Student: The target is an acyl carrier protein from Actinomycetota: MSQVDRNVVVDVVRNQLADILEIDPSSINEGHSFADDLGADSIALIELVDCLEQEFSQTLPDFQFDDDDLVNLRTVADAVDYIVRAHG

The starting binder is a nanobody: EVQLVESGGGLVQPGGSLTLSCAASGFDGIFDVMAWYRQAPGKKRELVAGINIDGNTRYADSVKGRFTISRDNAKNSVYLQMNSLRAEDTAVYYCAATITNDPGNIGLRYYWGQGTLVTVSS

Co-folded model of the target and the binder:
Amino acid sequence: MSQVDRNVVVDVVRNQLADILEIDPSSINEGHSFADDLGADSIALIELVDCLEQEFSQTLPDFQFDDDDLVNLRTVADAVDYIVRAHG
Amino acid sequence: EVQLVESGGGLVQPGGSLTLSCAASGFDGIFDVMAWYRQAPGKKRELVAGINIDGNTRYADSVKGRFTISRDNAKNSVYLQMNSLRAEDTAVYYCAATITNDPGNIGLRYYWGQGTLVTVSS
């Protein structure tokens, strides 16, 4: 049974997103939307999804975002909550 | 129903080149992102290159300078020019395409091809 600390997930998501957008991770808050607040375009989001799947597959084998769920992820918190819920 | 069909895979020697093509059907619009992923035996699928509707591109570090992604929106097609191929490029290459649901929602809907095998071996 996989378990993960939500604060660790927040930090990982912030760091990955900051690298992709070339910004300071401290400027990213959970309430930020990827597009409206952070200016992420669709290709940055593709890269984020790929990076997060690679990162969290180390703690939950075969972790992948479900395609039906990706359509609803708007904010940093949405992604964090999804990952935490998947770990159970 | 959206279908993505890859072509252009095959056996090539190290240092050689291949061009992969992917044509989409069953979609009346233009995809936002078109991308190439690859999966080698025993490894996870990884992003190789992506290109969005604005022409912005991203490449995996391992292929930068060797691979070039391009798209033809009139044909709903994406291409991957692979030069200076190495043994570690051996993988099944998958075409992927995404759309957003509406202007206020940046969520992603993925569509996947069935893959084309690239083998780099002497």

Where do they meet?

Tutor: On a largely helical surface, where the target's Ile43, Leu45, Ile46, Leu70 and Val71 form a hydrophobic patch bordered by acidic residues. The binder uses all three CDR loops and some framework. Numbering runs sequentially along each chain, not by an antibody scheme. All structures and changes in binding here are computed, not measured.

Student: In the binder's CDR3, Thr100 has no steady contact, while Leu108 rests on target Leu45 and Ile46 and makes a backbone hydrogen bond with Leu70. With T100I+L108H, should we expect improvement?

Tutor: Yes, improvement is expected, and this becomes the baseline. Ile100 meets target Ser42, while His108 only grazes Phe65 and Asp67. The binder shifts, its Tyr37 hydrogen-bonding to the target's Ile46 backbone and its Lys44 pairing with Glu55. Neither replacement can take sole credit.

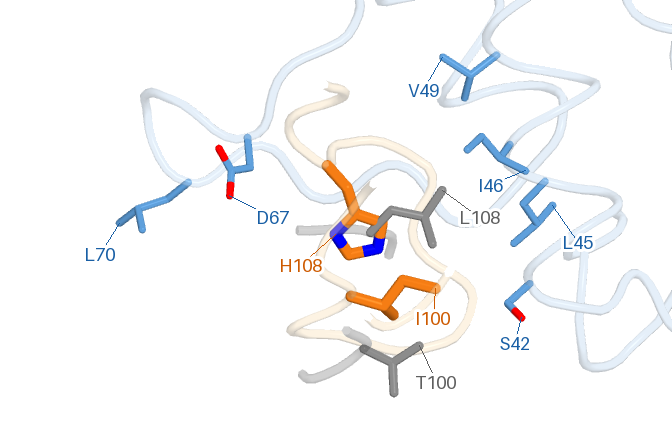
T100I+L108H near target Ser42, Ile46 and Asp67, with old side chains gray, new ones orange and target residues blue. The close-ups each come from a single predicted structure, whose polar contacts are dashed; the description keeps to bonds found in a majority of the models.

Student: Ile51 in CDR2 brushes target Ile43. Is I51Q predicted to bind more strongly?

Tutor: No, it appears comparable, so the baseline stays. Gln51 is just as marginal to the interface.

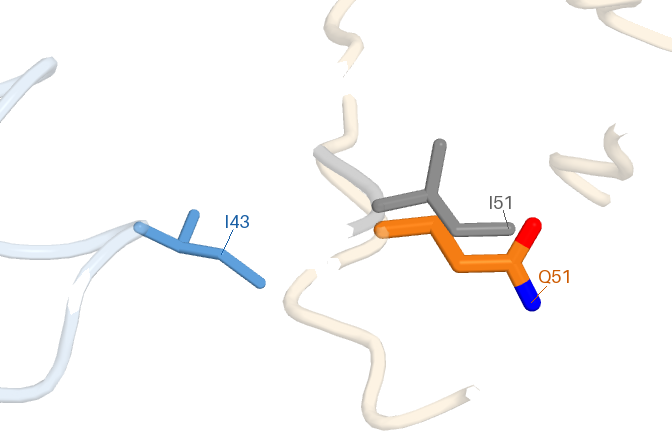
I51Q beside target Ile43.

Student: Binder Gly50 skims target Ile43, and Gly104 skims a patch including Ala35 and Arg74. Is G50V+G104Q deleterious?

Tutor: Yes, severely so in the prediction. Val50 presses on target Ile43, and Gln104 reaches Ala35 and hydrogen-bonds to Asp36, but the binder shifts and loses Tyr37 contacts. One or both glycines may sit where room is scarce.

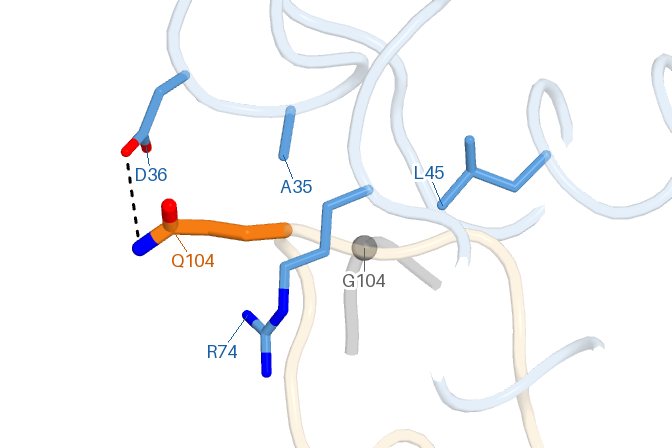
G104Q among target Ala35, Asp36 and Arg74.

Student: Binder Asn52 lies against target Ile43, and Arg109 hardly reaches Asp67. Is N52Q+R109Q a gain or a loss?

Tutor: Seemingly neither; a predicted wash. Both glutamines keep the old contacts, which may explain it, though binder Thr98 and Ile100 lose some packing.

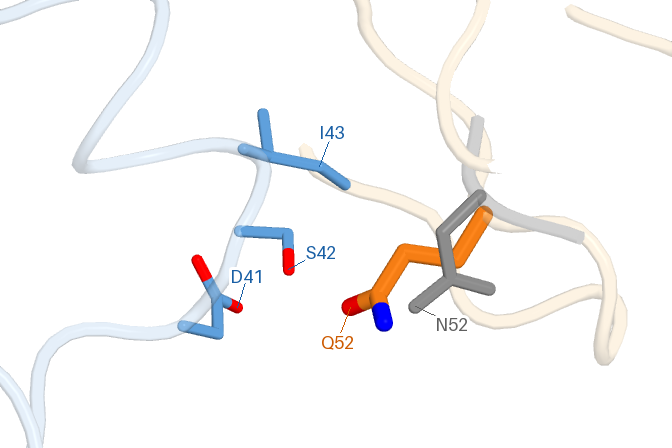
N52Q near target Asp41, Ser42 and Ile43.

Student: Binder Asn101 has no stable partner, and His108 grazes target Phe65 and Asp67. Should we expect N101G+H108D to help?

Tutor: No, expect a steep decline. Asp108 contacts target Val71, and binder Tyr37 loses its hydrogen bond. Negative charge near an acidic surface could be responsible, as could a loop loosened by glycine.

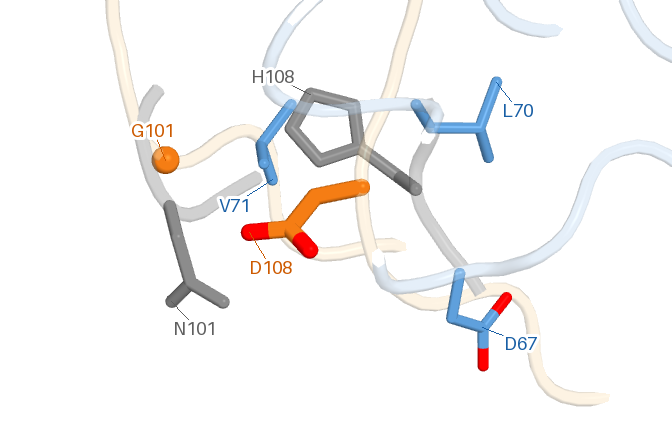
N101G+H108D with target Asp67, Leu70 and Val71.

Student: Binder Arg58 forms a salt bridge with target Asp41, hydrogen-bonds to Ile20's backbone and leans on Ile43 and Ala44. Binder Gly107 pairs backbones with target Asp67. Is R58S+G107D predicted to bind more strongly?

Tutor: No, it appears far weaker, and no reliable arrangement of the complex emerges. Losing arginine's interactions and adding an acid near target Asp67 are both plausible causes.

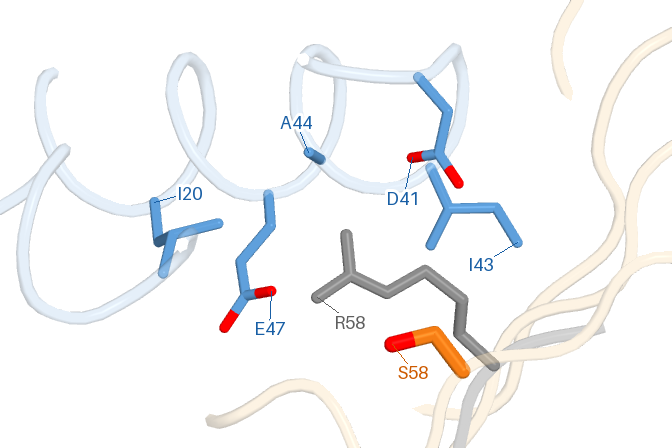
R58S with target Ile20, Asp41 and Ile43.

Student: Binder Asn52 rests on target Ile43, and Gly104 lightly touches the patch around Arg74. Is N52L+G104W deleterious?

Tutor: Yes, a large loss is predicted. Leu52 keeps target Ile43 and Trp104 lies on Arg74, but binder Val33 and Tyr37 lose contacts. Bulk at 104 may displace the binder.

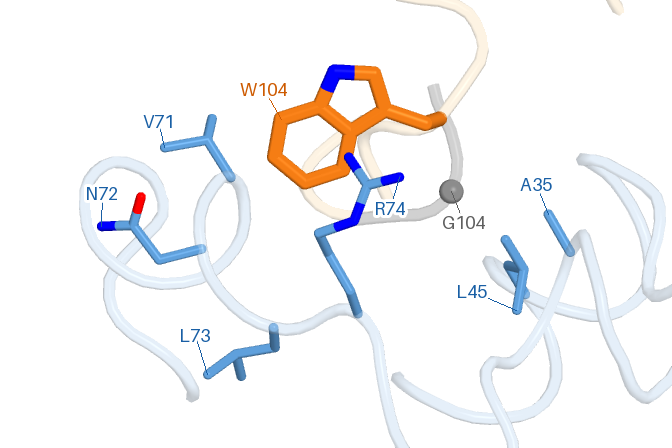
G104W near target Ala35, Leu73 and Arg74.

Student: Binder Thr98 contacts target Ile46, and Ile100 contacts Ser42. Is T98V+I100P a gain or a loss, in your view?

Tutor: A loss, as modelled. Val98 retains its contact, but Pro100 has no steady one. Proline, which also constrains the backbone, is the likelier cause.

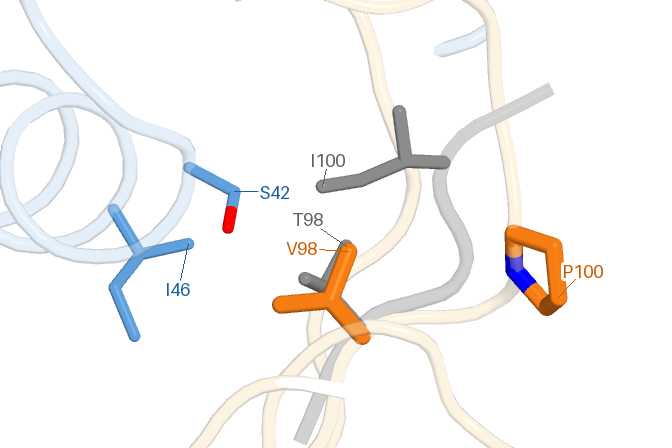
T98V+I100P beside target Ser42 and Ile46.

Student: Binder Asp102 forms a salt bridge with target Arg74, which Gly104 skims. If we introduce D102Y+G104D, should the binder improve?

Tutor: No, expect a decline. Tyr102 trades the bridge for contact with target Val71, while Asp104 meets Ala35 and approaches Asp36. The lost pairing and new repulsion may both cost something.

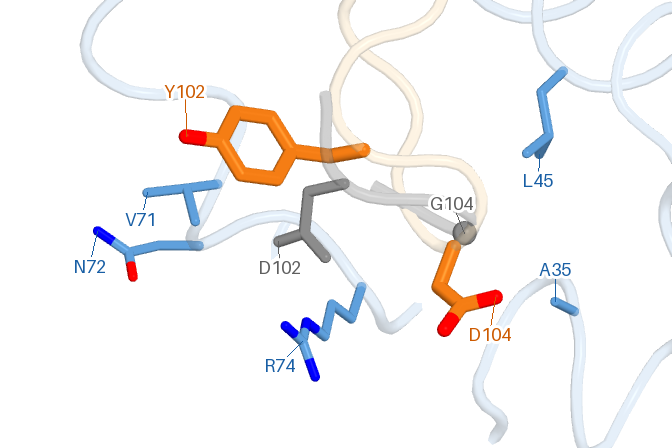
D102Y+G104D with target Ala35, Val71 and Arg74.

Student: Binder Gly50 scarcely meets target Ile43. Is G50I alone predicted to bind more strongly?

Tutor: No, it appears weaker. Ile50 packs against target Ile43 and Ile46, but the binder loses its Tyr37 hydrogen bond and Lys44 salt bridge. Like valine, it may wedge the surfaces apart.

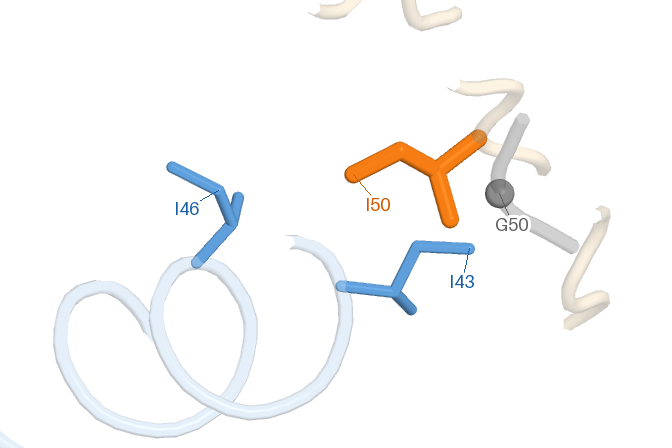
G50I beside target Ile43 and Ile46.

Student: Binder Asn105 hydrogen-bonds to target Asn72 and the Leu73 backbone. Is N105Y deleterious?

Tutor: Yes, predicted binding falls sharply. Tyr105 spreads across target Val71 through Arg74 without those bonds, and binder Asp102 and Pro103 lose their polar links to Arg74. The ring is probably too large here.

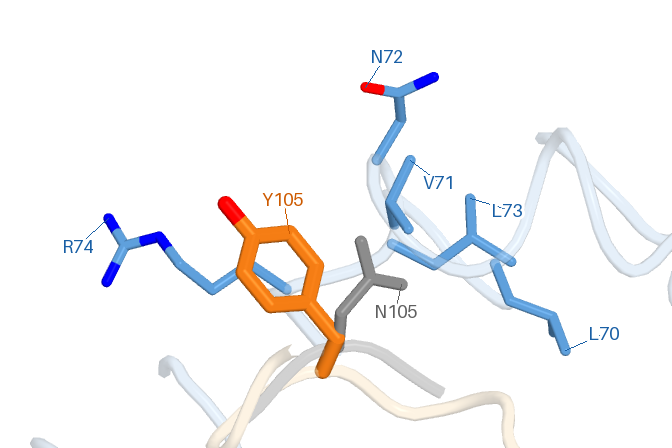
N105Y alongside target Leu70 through Arg74.

Student: Next to that hydrogen-bonding Asn105, binder Ile106 nestles among target Phe34, Leu45, Val49, Phe65 and Leu73. Would you call N105T+I106L a gain or a loss?

Tutor: A predicted gain, and the new baseline. Thr105 touches target Val71 and Arg74. Leu106 occupies the same pocket, exchanging Phe65 for Leu70 and keeping a backbone bond with Leu73. A better fit may outweigh the lost bonds at 105 and lost binder Tyr37 contacts, but the replacements' effects cannot be separated.

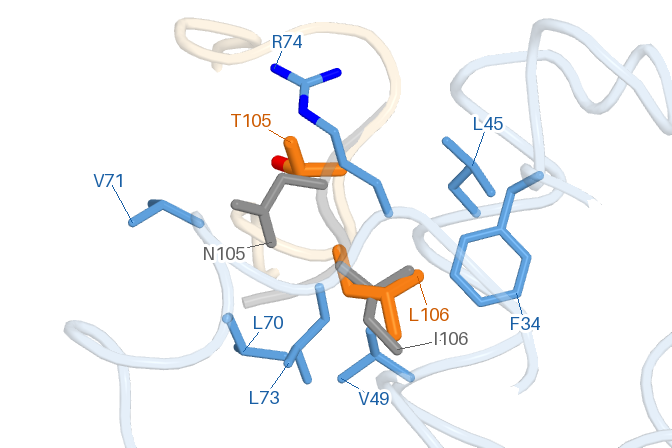
N105T+I106L among target Phe34, Leu45, Leu70, Val71 and Leu73.

Student: Binder Leu106 fills that pocket, and His108 now rests on target Ile46. Should we expect improvement from L106E+H108Y?

Tutor: No, expect a large decline. Glu106 leaves the pocket and lies near target Asp68, a like charge, while Tyr108 meets Leu70. Burying a carboxylate is costly, so the binder probably forfeits its hydrophobic anchor.

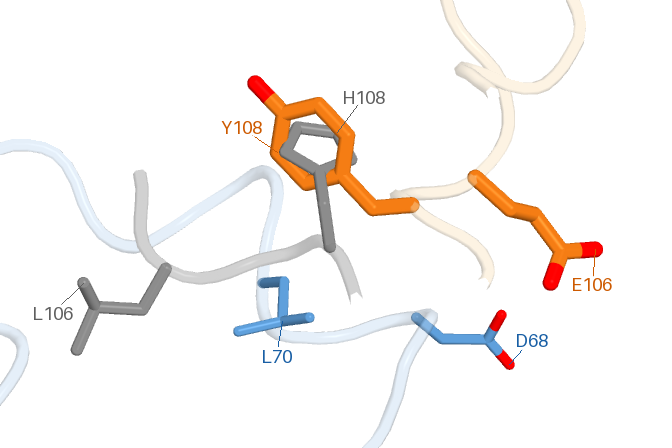
L106E+H108Y near target Asp68 and Leu70, with the old binder laid onto the new pose.

Student: With binder His108 on target Ile46, is H108A predicted to bind more strongly?

Tutor: No, it appears comparable, and histidine stays. Ala108 only brushes target Asp67 and Leu70, while binder Leu106 gains a backbone bond to Leu70. The ring seems dispensable.

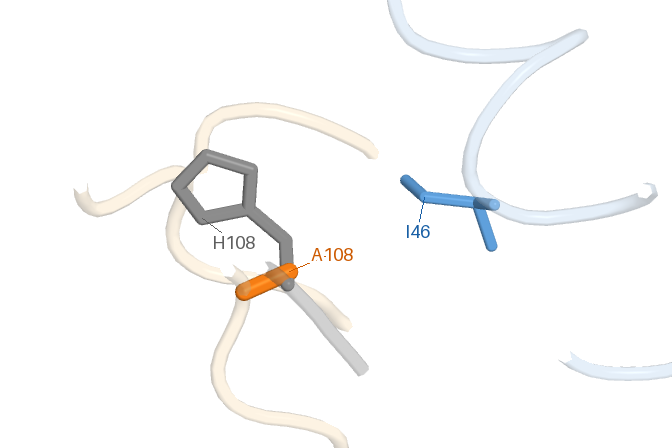
H108A beside target Ile46.

Student: Binder Asn101 still lacks a steady contact. Is N101L deleterious?

Tutor: No, it is predicted to be advantageous and joins the baseline. Leu101 settles against target Val71, probably extending the hydrophobic interface, although binder Ile100 and Arg109 lose contacts.

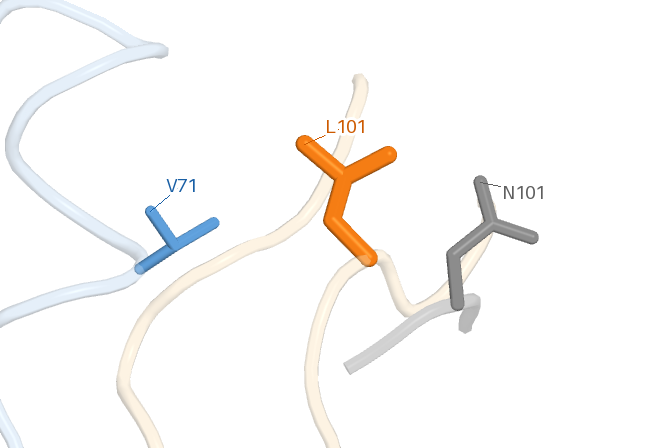
N101L beside target Val71.

Student: Binder Asn52 sits on target Ile43, and Tyr110 on Ile46. Is N52D+Y110N a gain or a loss?

Tutor: Seemingly a gain in predicted binding, so both enter the baseline. Each new residue only grazes the old partner, so their own contacts do not explain it. Adjustments elsewhere may help: binder Lys64 pairs with target Glu22, Ile100 regains Ser42, and His108 reaches Val49.

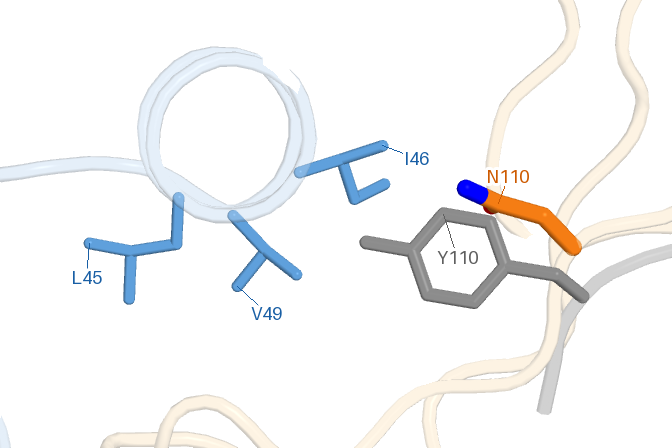
Y110N near target Leu45, Ile46 and Val49.

Student: Binder Thr57 skims target Ile43, while Ile100 covers Ser42 and Ile46. Should we expect T57F+I100S to improve the design?

Tutor: No, expect a decline. Phe57 remains peripheral, and Ser100 keeps only a faint touch on target Ser42. Lost packing at 100 is the likelier explanation.

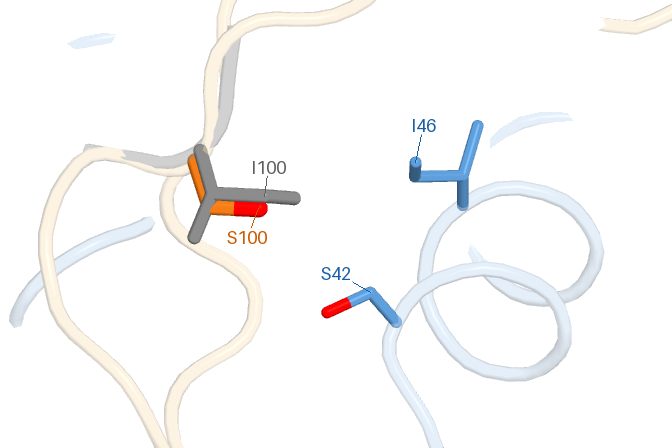
I100S beside target Ser42 and Ile46.

Student: Which design comes out best?

Tutor: The one carrying N52D+T100I+N101L+N105T+I106L+L108H+Y110N, predicted to bind far better than the start: EVQLVESGGGLVQPGGSLTLSCAASGFDGIFDVMAWYRQAPGKKRELVAGIDIDGNTRYADSVKGRFTISRDNAKNSVYLQMNSLRAEDTAVYYCAATIILDPGTLGHRNYWGQGTLVTVSS

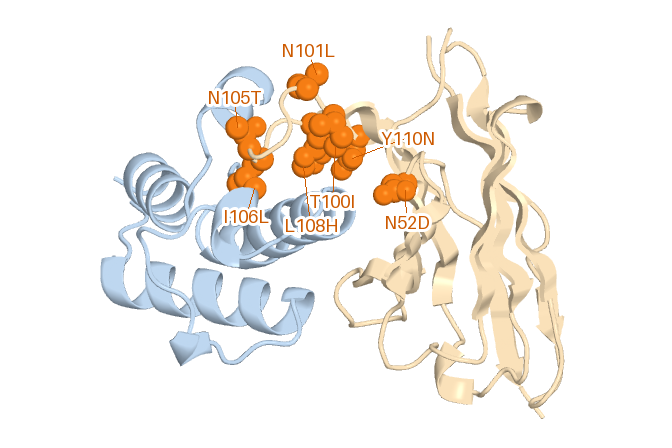
The final complex, target pale blue and binder pale orange, with side chains that differ from the start as orange spheres.

Student: What does this target want from a binder?

Tutor: The predictions favor a hydrophobic CDR3 anchor. Binder Leu106 sits among target Phe34, Leu45, Val49, Leu70 and Leu73, secured by backbone hydrogen bonds from itself and Gly107. Aliphatic side chains widen the contact, with binder Ile100 on target Ser42 and Ile46, and Leu101 on Val71. Around this patch, the binder's basic Lys44, Arg45, Arg58, Lys64 and Arg109 pair with target Glu55, Asp50, Asp41, Glu22 and Asp67, respectively.

They also favor glycine at binder positions 50 and 104 and a compact residue at 105, while 108 tolerates alanine. Avoid bulk at 50 and 105. On the less certain evidence of paired replacements, also avoid enlarging Gly104, removing Arg58, putting proline or serine at 100, or placing acids at 106 through 108.